Stepwise replacements in a nanobody modelled against a DUF2188 domain-containing protein

The target is a DUF2188 domain-containing protein from Streptosporangiaceae.

Target sequence: MSFDRHLADIAREFPQWTIWRSDAGRWWATRHHPLSDTQRDAGCAMTIDADDPAALREQLRDQEGRNDGHEGGAGESEGCTGPDSP

Starting nanobody, numbered sequentially like the target: QVQLQESGGGLVQAGGSLRLSCAASGNVSGISMMGWYRQAPGKEREFVAGIIDGSPNYADSVKGRFTISRDNAKNTVYLQMNSLKPEDTAVYYCAALEPKRNKAYWGQGTQVTVSS

Structure prediction before any mutation:
């Protein structure tokens, strides 16, 4: 199994995150842009880590679900990303 | 509180070299990752290189040309940029990450301009 292919695939799937590897073999992801205090308090993570790429991908999907916000009733939080320029 | 000070940017001809430095000061004990991002005019900020626990990581576009290193005693990260191309022209930002506090710190940026 090629970890380089996994890293490339994750980076393509989540272009707003940087994927890191450490000497200890842990997988890390860091957002490209800072979070506001409000976003941090709402559970948006600036950096996440995992034992393997599948676990990292699962956490990234969870974080990306927060980025979209939740369509629904009143009181839904905004996402973890600010507005993008067109 | 962590402050980052970048230096070493400038104007260089294609094929040339520059070395960027970023010194971290303040309460640096929680910083686990340091690195460099860049932003060209009209483009989004992109990762260039970073280092965690002595392990360097590079964007594909700079592999083999750029080398990142860290001096833990000085809390300083360096980016040696060789074989520079006009496409490397951007403002280069130092970043430091404090995962336990869910914080990232950014420098003010240093301009790198590569002329053909």
């Amino acid at each position: 199994m090629s970890f380089d292919r996994h890293l490339a695939d994750i980076a393509r799937e989540f272009p707003q995150w940087t994927i890191w590897r450490s000497d200890a073999g842990r997988w890390w992801a860091t957002r490209h842009h800072p979070l506001s205090d409000t976003q941090r308090d709402a559970g948006c993570a600036m950096t996440i880590d995992a034992d393997d790429p599948a676990a990292l991908r699962e956490q990234l999907r969870d974080q990306e679900g927060r980025n979209d916000g939740h369509e629904g009733g009143a009181g839904e939080s905004e996402g973890c990303t600010g507005p993008d320029s067109p | 509180q962590v402050q980052l000070q970048e230096s070493g940017g400038g104007l260089v001809q294609a094929g040339g070299s520059l070395r960027l430095s970023c010194a971290a000061s303040g309460n640096v004990s929680g910083i686990s990752m340091m690195g460099w991002y860049r932003q060209a005019p009209g483009k989004e900020r992109e990762f260039v290189a970073g280092i965690i626990d002595g392990s360097p990581n590079y964007a594909d576009s700079v592999k083999g040309r750029f080398t990142i290193s860290r001096d833990n005693a000085k809390n300083t990260v360096y980016l040696q940029m060789n074989s520079l191309k006009p496409e490397d022209t951007a403002v280069y930002y130092c970043a430091a990450l404090e995962p336990k506090r869910n914080k990232a710190y950014w420098g003010q940026g240093t301009q790198v301009t590569v002329s053909s």

All structures and effects on binding described here are inferred by computation, and none is measured.

Step 1. The replacements Met33Tyr in CDR1 and Pro99Asn in CDR3 are predicted to leave binding about the same. In the starting design, Met33 rests against target Trp20, and Pro99 against target Trp28 and Thr47. The variant cannot be placed on the target with confidence, so what the more polar side chains do there is unknown. The starting design remains the parent.

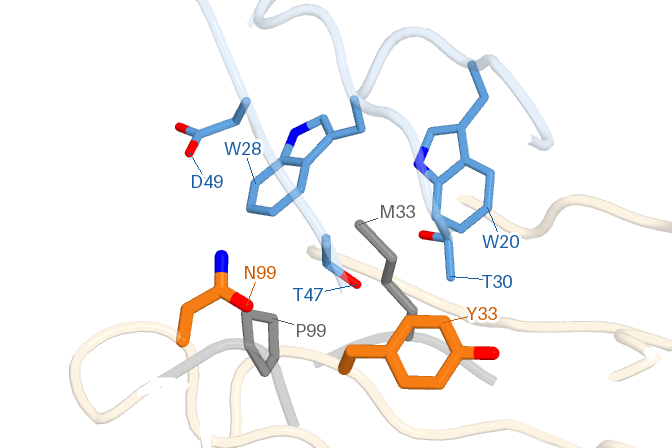
Pro99Asn and Met33Tyr near target Trp20, Trp28 and Thr47, with old side chains in gray, new ones in orange and target residues in blue. Here and below, any dashes link polar atoms that lie close in one sampled model; some don't hold up in repeat predictions, and the text doesn't count them.

Step 2. Met33Ile, Gly54His and Asn102Gly together are predicted to improve binding. Ile33 keeps the contact with target Trp20 and adds Trp28 and Thr47, a largely nonpolar patch that plausibly suits a branched aliphatic side chain. In CDR2, Gly54 only grazes target Asp23, whereas His54 hydrogen-bonds to it through both backbone and side chain. In CDR3, Gly102 gives up the asparagine's packing on target Arg40 and its hydrogen bonds to the Cys44 and Met46 backbone. Framework Glu44 gains a hydrogen bond to target His33. The gains appear to outweigh the losses, and this variant becomes the parent.

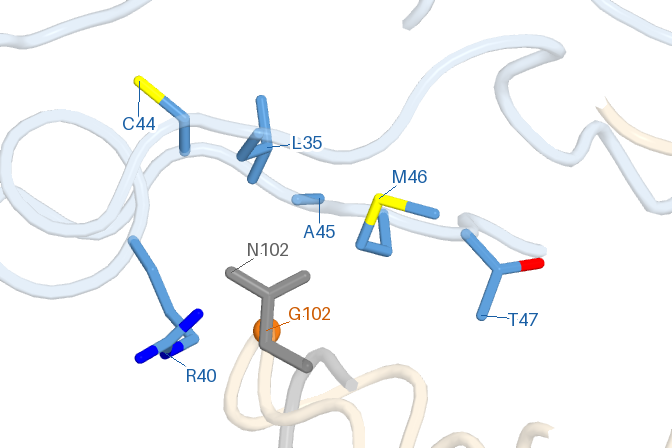
Asn102Gly beside target Arg40, Cys44 and Met46.

Step 3. Ile52Phe in CDR2 with Leu97Phe in CDR3 is expected to hurt binding severely. The parent's Ile52 lies against target Trp20, Ser22 and Trp28, and Leu97 against target Thr47. No reliable pose emerges for the variant. One or both rigid rings may be too bulky for sites that aliphatic side chains already fill. The parent is kept.

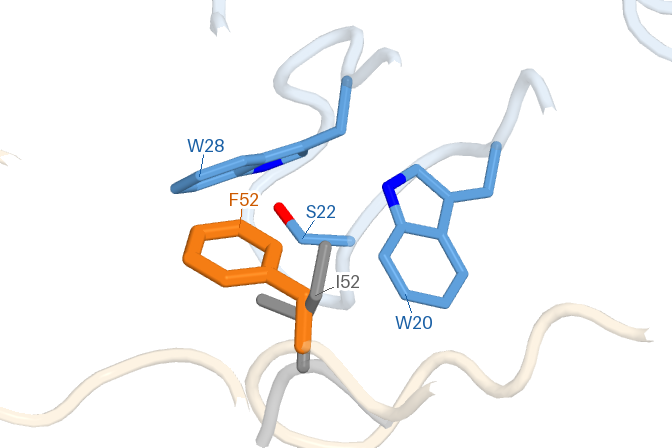
Ile52Phe near target Trp20, Ser22 and Trp28, with the variant laid onto the parent's pose.

Step 4. Ser55Arg and Pro99Leu are predicted to impair binding. Ser55 in CDR2 hydrogen-bonds to both the backbone and the side chain of target Asp23. Arg55 loses these bonds and forms no salt bridge in exchange, retaining only the contact with target Ser22. Leu99 extends the proline's packing from target Trp28 and Thr47 to Ile48 and Asp49. The lost hydrogen bonds are a likely cost, although leucine may contribute too. Neither replacement is retained.

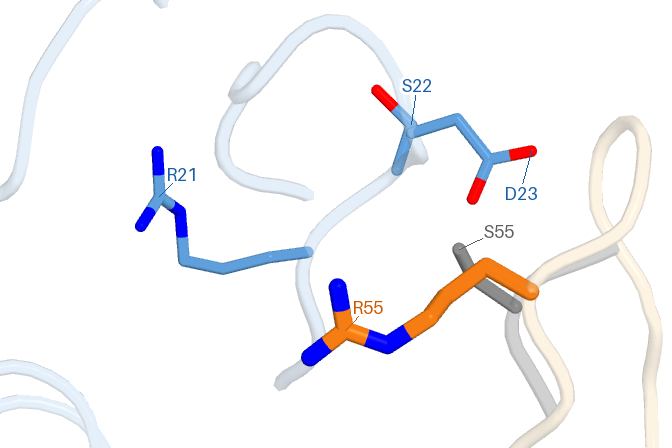
Ser55Arg beside target Arg21, Ser22 and Asp23.

Step 5. The combination of Asn57Gly, Tyr58Leu and Leu97Tyr is predicted to impair binding greatly. Asn57 in CDR2 normally hydrogen-bonds to the backbone of target Ile19 and leans on Trp20, while Tyr58 has no lasting contact. Leu97 meets target Thr47. The variant's placement is uncertain, but a second failure with a ring at position 97 hints at limited room there. The parent stands.

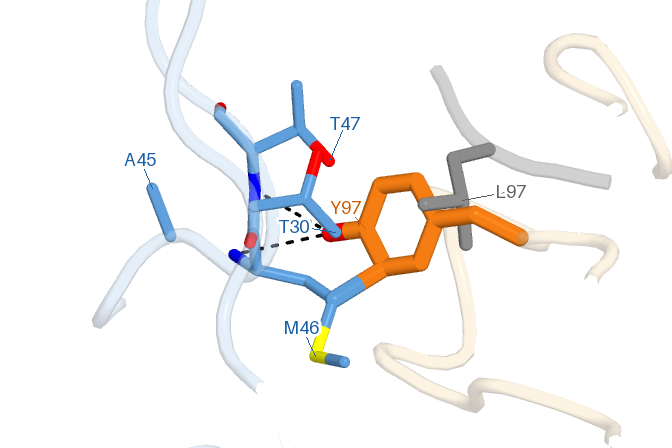
Leu97Tyr near target Thr30, Met46 and Thr47.

Step 6. Pro56Thr with Pro99Val is expected to help binding. Thr56 in CDR2 brushes target Trp20, where proline makes no steady contact. Val99 keeps target Trp28 and Thr47 and adds Ile48 and Asp49. Nearby, binder Gly102 forms a backbone-to-backbone hydrogen bond with target Met46, and binder Ala104 packs against the same residue. Leucine reaches the same residues as valine in step 4, so the benefit may lie partly in how a compact side chain lets CDR3 settle. Both replacements pass into the new parent.

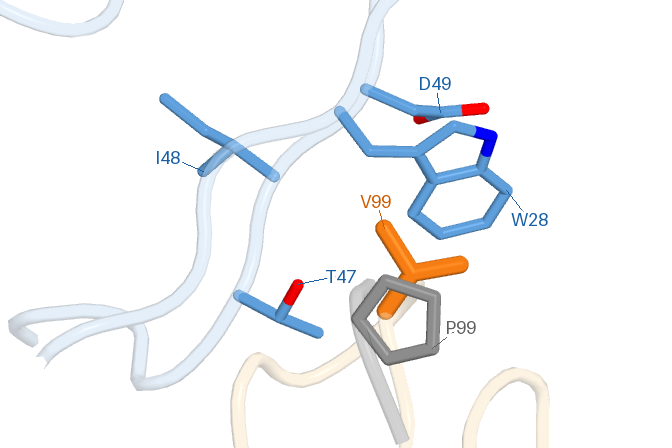
Pro99Val against target Trp28, Thr47, Ile48 and Asp49.

Step 7. Ser32Met, Thr56Val and Gly102Lys are expected to hurt binding. Met32 in CDR1 touches target Trp28 as serine does, and Val56 stays marginal to target Trp20. Lys102 exchanges the backbone hydrogen bond with target Met46 for packing on Ala45. Binder His54 and Ser55 each lose a hydrogen bond to target Asp23, while binder Asp53 gains one to its backbone, and Leu97 moves from target Met46 to Thr30. The net loss of hydrogen bonds may explain the result. The parent is unchanged.

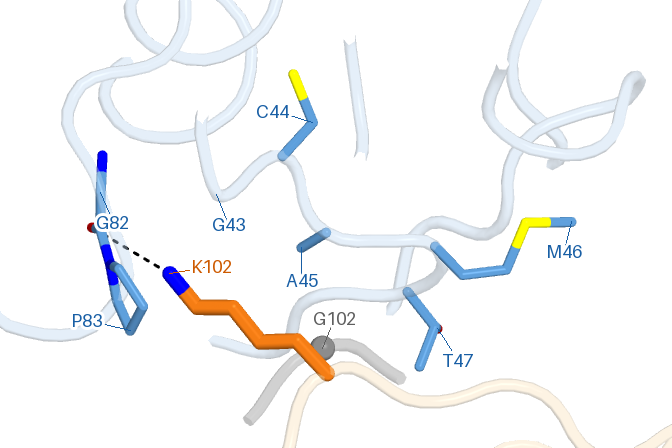
Gly102Lys beside target Cys44, Ala45 and Met46.

Step 8. Gly50Leu and Ile52Ser, both in CDR2, are predicted to impair binding sharply. Gly50 scarcely reaches target Trp20, whereas Ile52 covers Trp20, Ser22 and Trp28. Serine offers much less nonpolar surface to the two tryptophans, but without a dependable pose the loss cannot be assigned to either replacement. The variant is set aside.

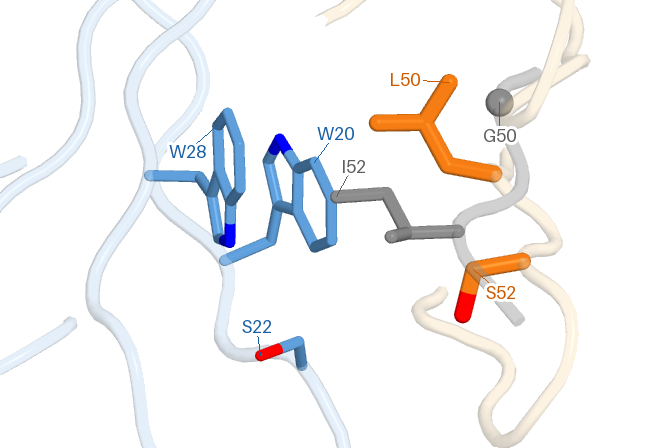
Ile52Ser and Gly50Leu near target Trp20, Ser22 and Trp28.

Step 9. Gly50Leu, now paired with Lys103Asp, is predicted to improve binding. Leu50 packs against target Trp20 and Thr30, apparently filling space that glycine leaves empty. Lys103 in CDR3 has no stable partner in the parent, and in the starting design it sits near the like-charged target Arg40. Asp103 reverses the charge, forms a salt bridge with Arg40 and contacts target Leu35. Binder Asn57 trades packing on target Thr18 for a hydrogen bond to it, and Ile52 leaves target Ser22. Either replacement could supply the gain, and the pair is carried forward as the parent.

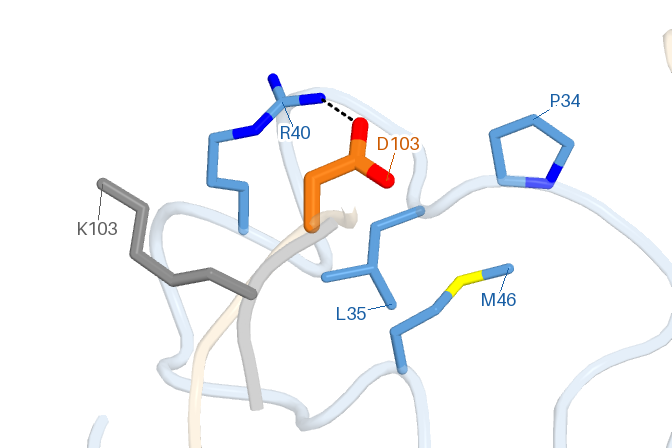
Lys103Asp near target Pro34, Leu35, Arg40 and Met46.

Step 10. Arg101Tyr and Gly102Ser in CDR3 are predicted to impair binding. Arg101 lightly touches target Ala45 and Met46, while Tyr101 only skims target Ser85. Ser102 preserves the backbone hydrogen bond to target Met46. These small differences do not explain the decline, and the parent is retained.

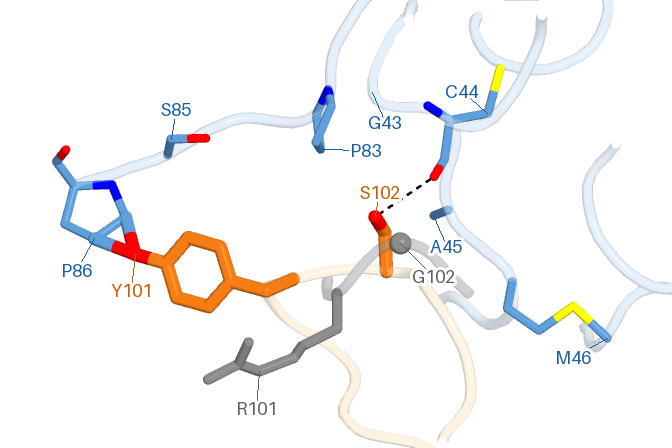
Gly102Ser and Arg101Tyr near target Ala45, Met46 and Ser85.

Step 11. Ile52Ser, Asn57Ala and Leu97Ile together are expected to make little difference to binding. Ser52 leaves target Trp20 but keeps Trp28 and hydrogen-bonds to Asp23. Ala57 stays on target Trp20 without the bond to Thr18, and Ile97 holds target Met46 but not Thr47. Binder Ser55 shifts from target Ser22 to Trp20, and framework Trp106 loses target Met46. Binder Asp53 gains a backbone hydrogen bond to target Asp23, though this brings like charges close. Gains and losses seem to cancel, and the parent stays.

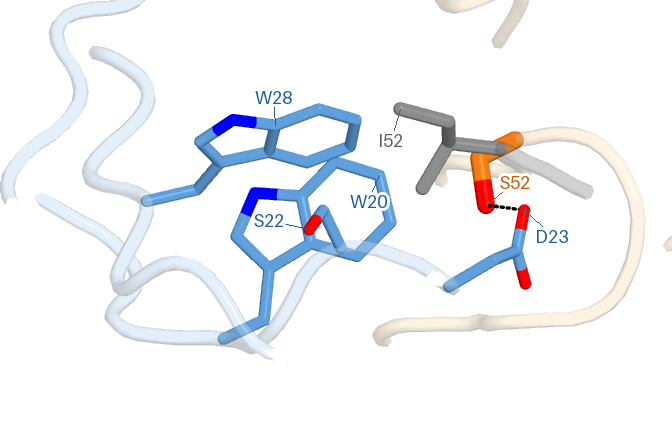
Ile52Ser near target Trp20, Ser22, Asp23 and Trp28.

Step 12. Leu50Gly with Asn57Glu is expected to hurt binding. The return to glycine removes the packing on target Thr30 and nearly all of that on Trp20. Glu57 lies against target Thr18 and Trp20 but lacks the asparagine's hydrogen bond. Binder Ser55 also loses target Ser22 and its bonds to Asp23. In their place, Ile52 reaches Ser22 and binder Asp53 bonds to the Asp23 backbone, again close to a like charge. The result is consistent with a useful role for Leu50, without isolating it. Both replacements are dropped.

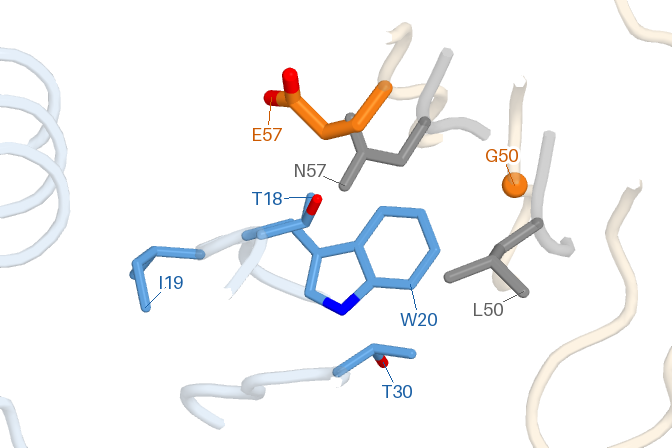
Asn57Glu and Leu50Gly near target Thr18, Trp20 and Thr30.

Step 13. Ser32Gly and Asn57Ala are predicted to impair binding. Gly32 loses the serine's faint contact with target Trp28. Ala57 still meets target Trp20, but a methyl group cannot hydrogen-bond to Thr18. That bond may matter here, although step 11 tolerates its absence among other changes. The parent is kept.

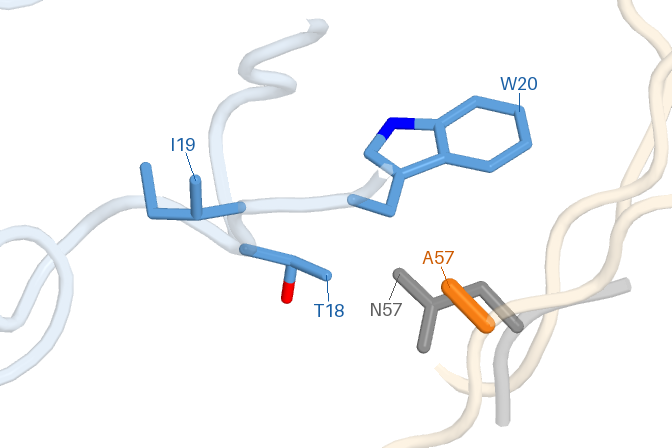
Asn57Ala beside target Thr18, Ile19 and Trp20.

Step 14. Leu50Val, Ser55Asp and Gly102Asp are expected to hurt binding heavily. They alter the residues that pack on target Trp20 and Thr30, hydrogen-bond to Asp23 and pair with the Met46 backbone, respectively. The modelled complex is too uncertain to interpret. Plausibly, valine has too little reach, and Asp55 is repelled by target Asp23. None is adopted.

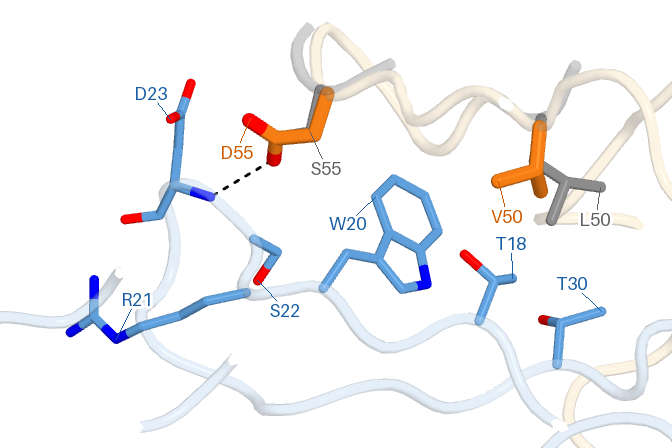
Ser55Asp and Leu50Val near target Trp20, Ser22, Asp23 and Thr30.

Step 15. Asp53Gly with Leu97Ile is predicted to impair binding greatly. Neither residue at position 53 in CDR2 contacts the target steadily, though glycine may loosen the loop. Ile97 keeps target Met46 and loses Thr47, and the whole pose shifts. Binder Ile33 leaves target Trp28. Framework Tyr37 loses target Met46 and moves its hydrogen bond from the backbone of target Arg31 to that of His32. A new contact between Asn57 and target Thr18 appears not to compensate. The parent stands.

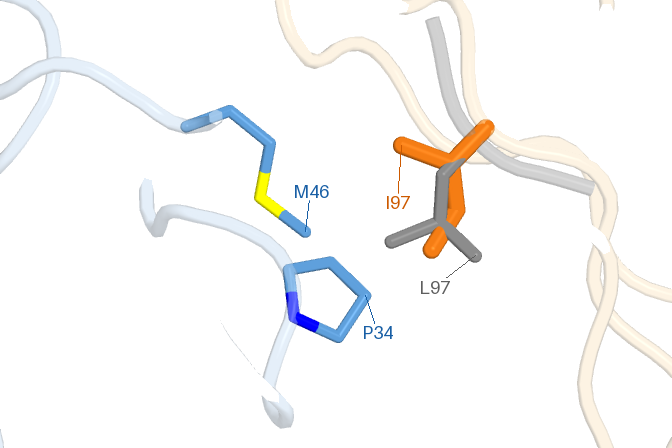
Leu97Ile near target Pro34 and Met46, with the parent laid onto the new pose.

Step 16. Ile52Ser and Leu97Ile are expected to hurt binding severely. Ser52 retains target Trp20 but loses Trp28, and Ile97 only grazes target Thr30, Met46 and Thr47. Binder Ser55 gains a hydrogen bond to the backbone of target Arg21. This variant differs from that of step 11 only in keeping Asn57, so the effect of these replacements depends on their context. The absence here of a bond between Ser52 and target Asp23 may be part of the difference. The parent is unchanged.

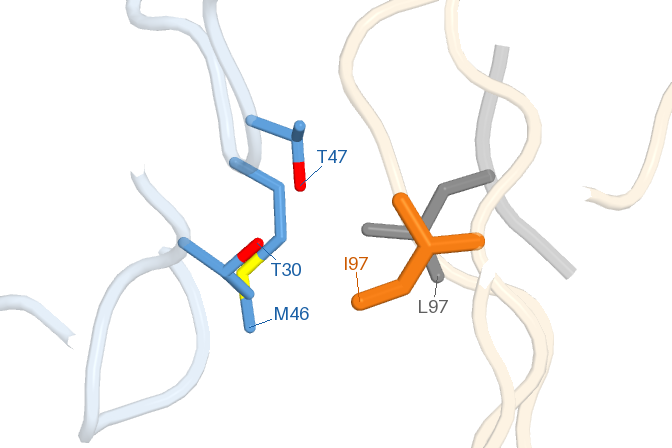
Leu97Ile near target Thr30, Met46 and Thr47.

Step 17. Ile33Tyr and Arg101Phe are predicted to impair binding sharply. Tyr33 keeps target Trp28 and Thr47, adds Thr30 and hydrogen-bonds to both threonines, but it loses Trp20. Phe101 lacks even the arginine's light contacts. Binder Leu97 also loses target Thr47, and Trp106 loses target Met46. The new hydrogen bonds seem not to repay the disturbed nonpolar packing, and the variant is discarded.

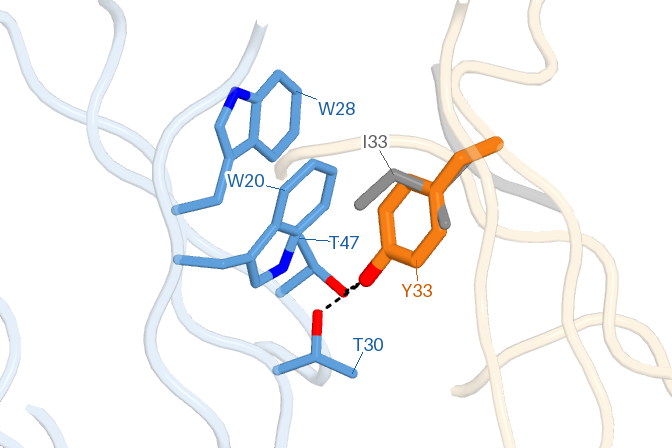
Ile33Tyr among target Trp20, Trp28, Thr30 and Thr47.

Step 18. Thr56Asn with Val99Ile is expected to hurt binding. Asn56 loses the threonine's slight contact with target Trp20. In the current parent Val99 touches both target Trp28 and Asp49, whereas Ile99, although larger, reaches only Trp28. Shape may count for more than added nonpolar bulk at this site. The parent is retained.

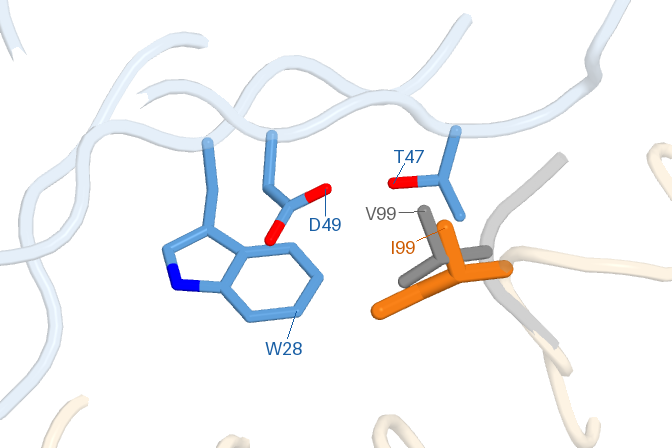
Val99Ile near target Trp28, Thr47 and Asp49.

Step 19. Asn57Ala and Val99Leu are predicted to impair binding greatly. Ala57 again forgoes the hydrogen bond to target Thr18, and Leu99 keeps target Trp28 but loses Asp49. Binder Ile33 also comes off target Trp20, and Leu97 off target Thr47, which suggests that the longer side chain unsettles neighbouring packing. Neither replacement is kept.

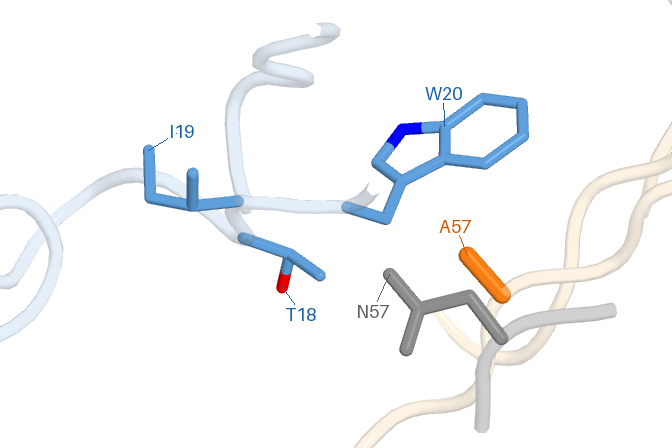
Asn57Ala near target Thr18, Ile19 and Trp20.

The best design overall is the parent established in step 9, which carries Met33Ile, Gly50Leu, Gly54His, Pro56Thr, Pro99Val, Asn102Gly and Lys103Asp. It is predicted to bind far better than the starting design, and its modelled interface is moderately confident.

Final sequence: QVQLQESGGGLVQAGGSLRLSCAASGNVSGISIMGWYRQAPGKEREFVALIIDHSTNYADSVKGRFTISRDNAKNTVYLQMNSLKPEDTAVYYCAALEVKRGDAYWGQGTQVTVSS

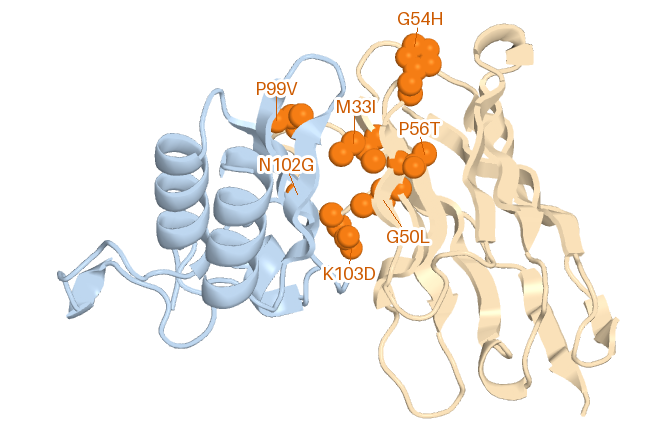
The final complex, with the target in pale blue, the binder in pale orange and the side chains that differ from the start as orange spheres.

Because replacements are always tested in groups, preferences at single positions remain inferences. The predictions favor aliphatic side chains of well-matched size on the target's strands, around Trp20, Trp28, Thr30 and Thr47. Binder Ile33, Leu50, Ile52 and Val99 cover this surface, and Leu97 extends the packing to target Met46.

Around that core, the predictions favor specific polar partners: His54 and Ser55 for target Asp23, Asn57 for target Thr18, and an acidic residue at 103 for target Arg40. Glycine is preferred at 102, where the backbone pairs with target Met46. The framework, unaltered throughout, also contributes. Binder Tyr37, Glu44, Arg45, Phe47 and Trp106 hold the target segment from Arg31 to Pro34, with further packing on target Thr18 and Met46.

The predictions give no support to aromatic rings at binder positions 33, 52, 97 or 101, charged residues at 55 or 102, or side chains larger than valine at 99. They also argue against shrinking Leu50, Ile52 or Asn57 and against exchanging Leu97 for isoleucine, since such changes at best break even.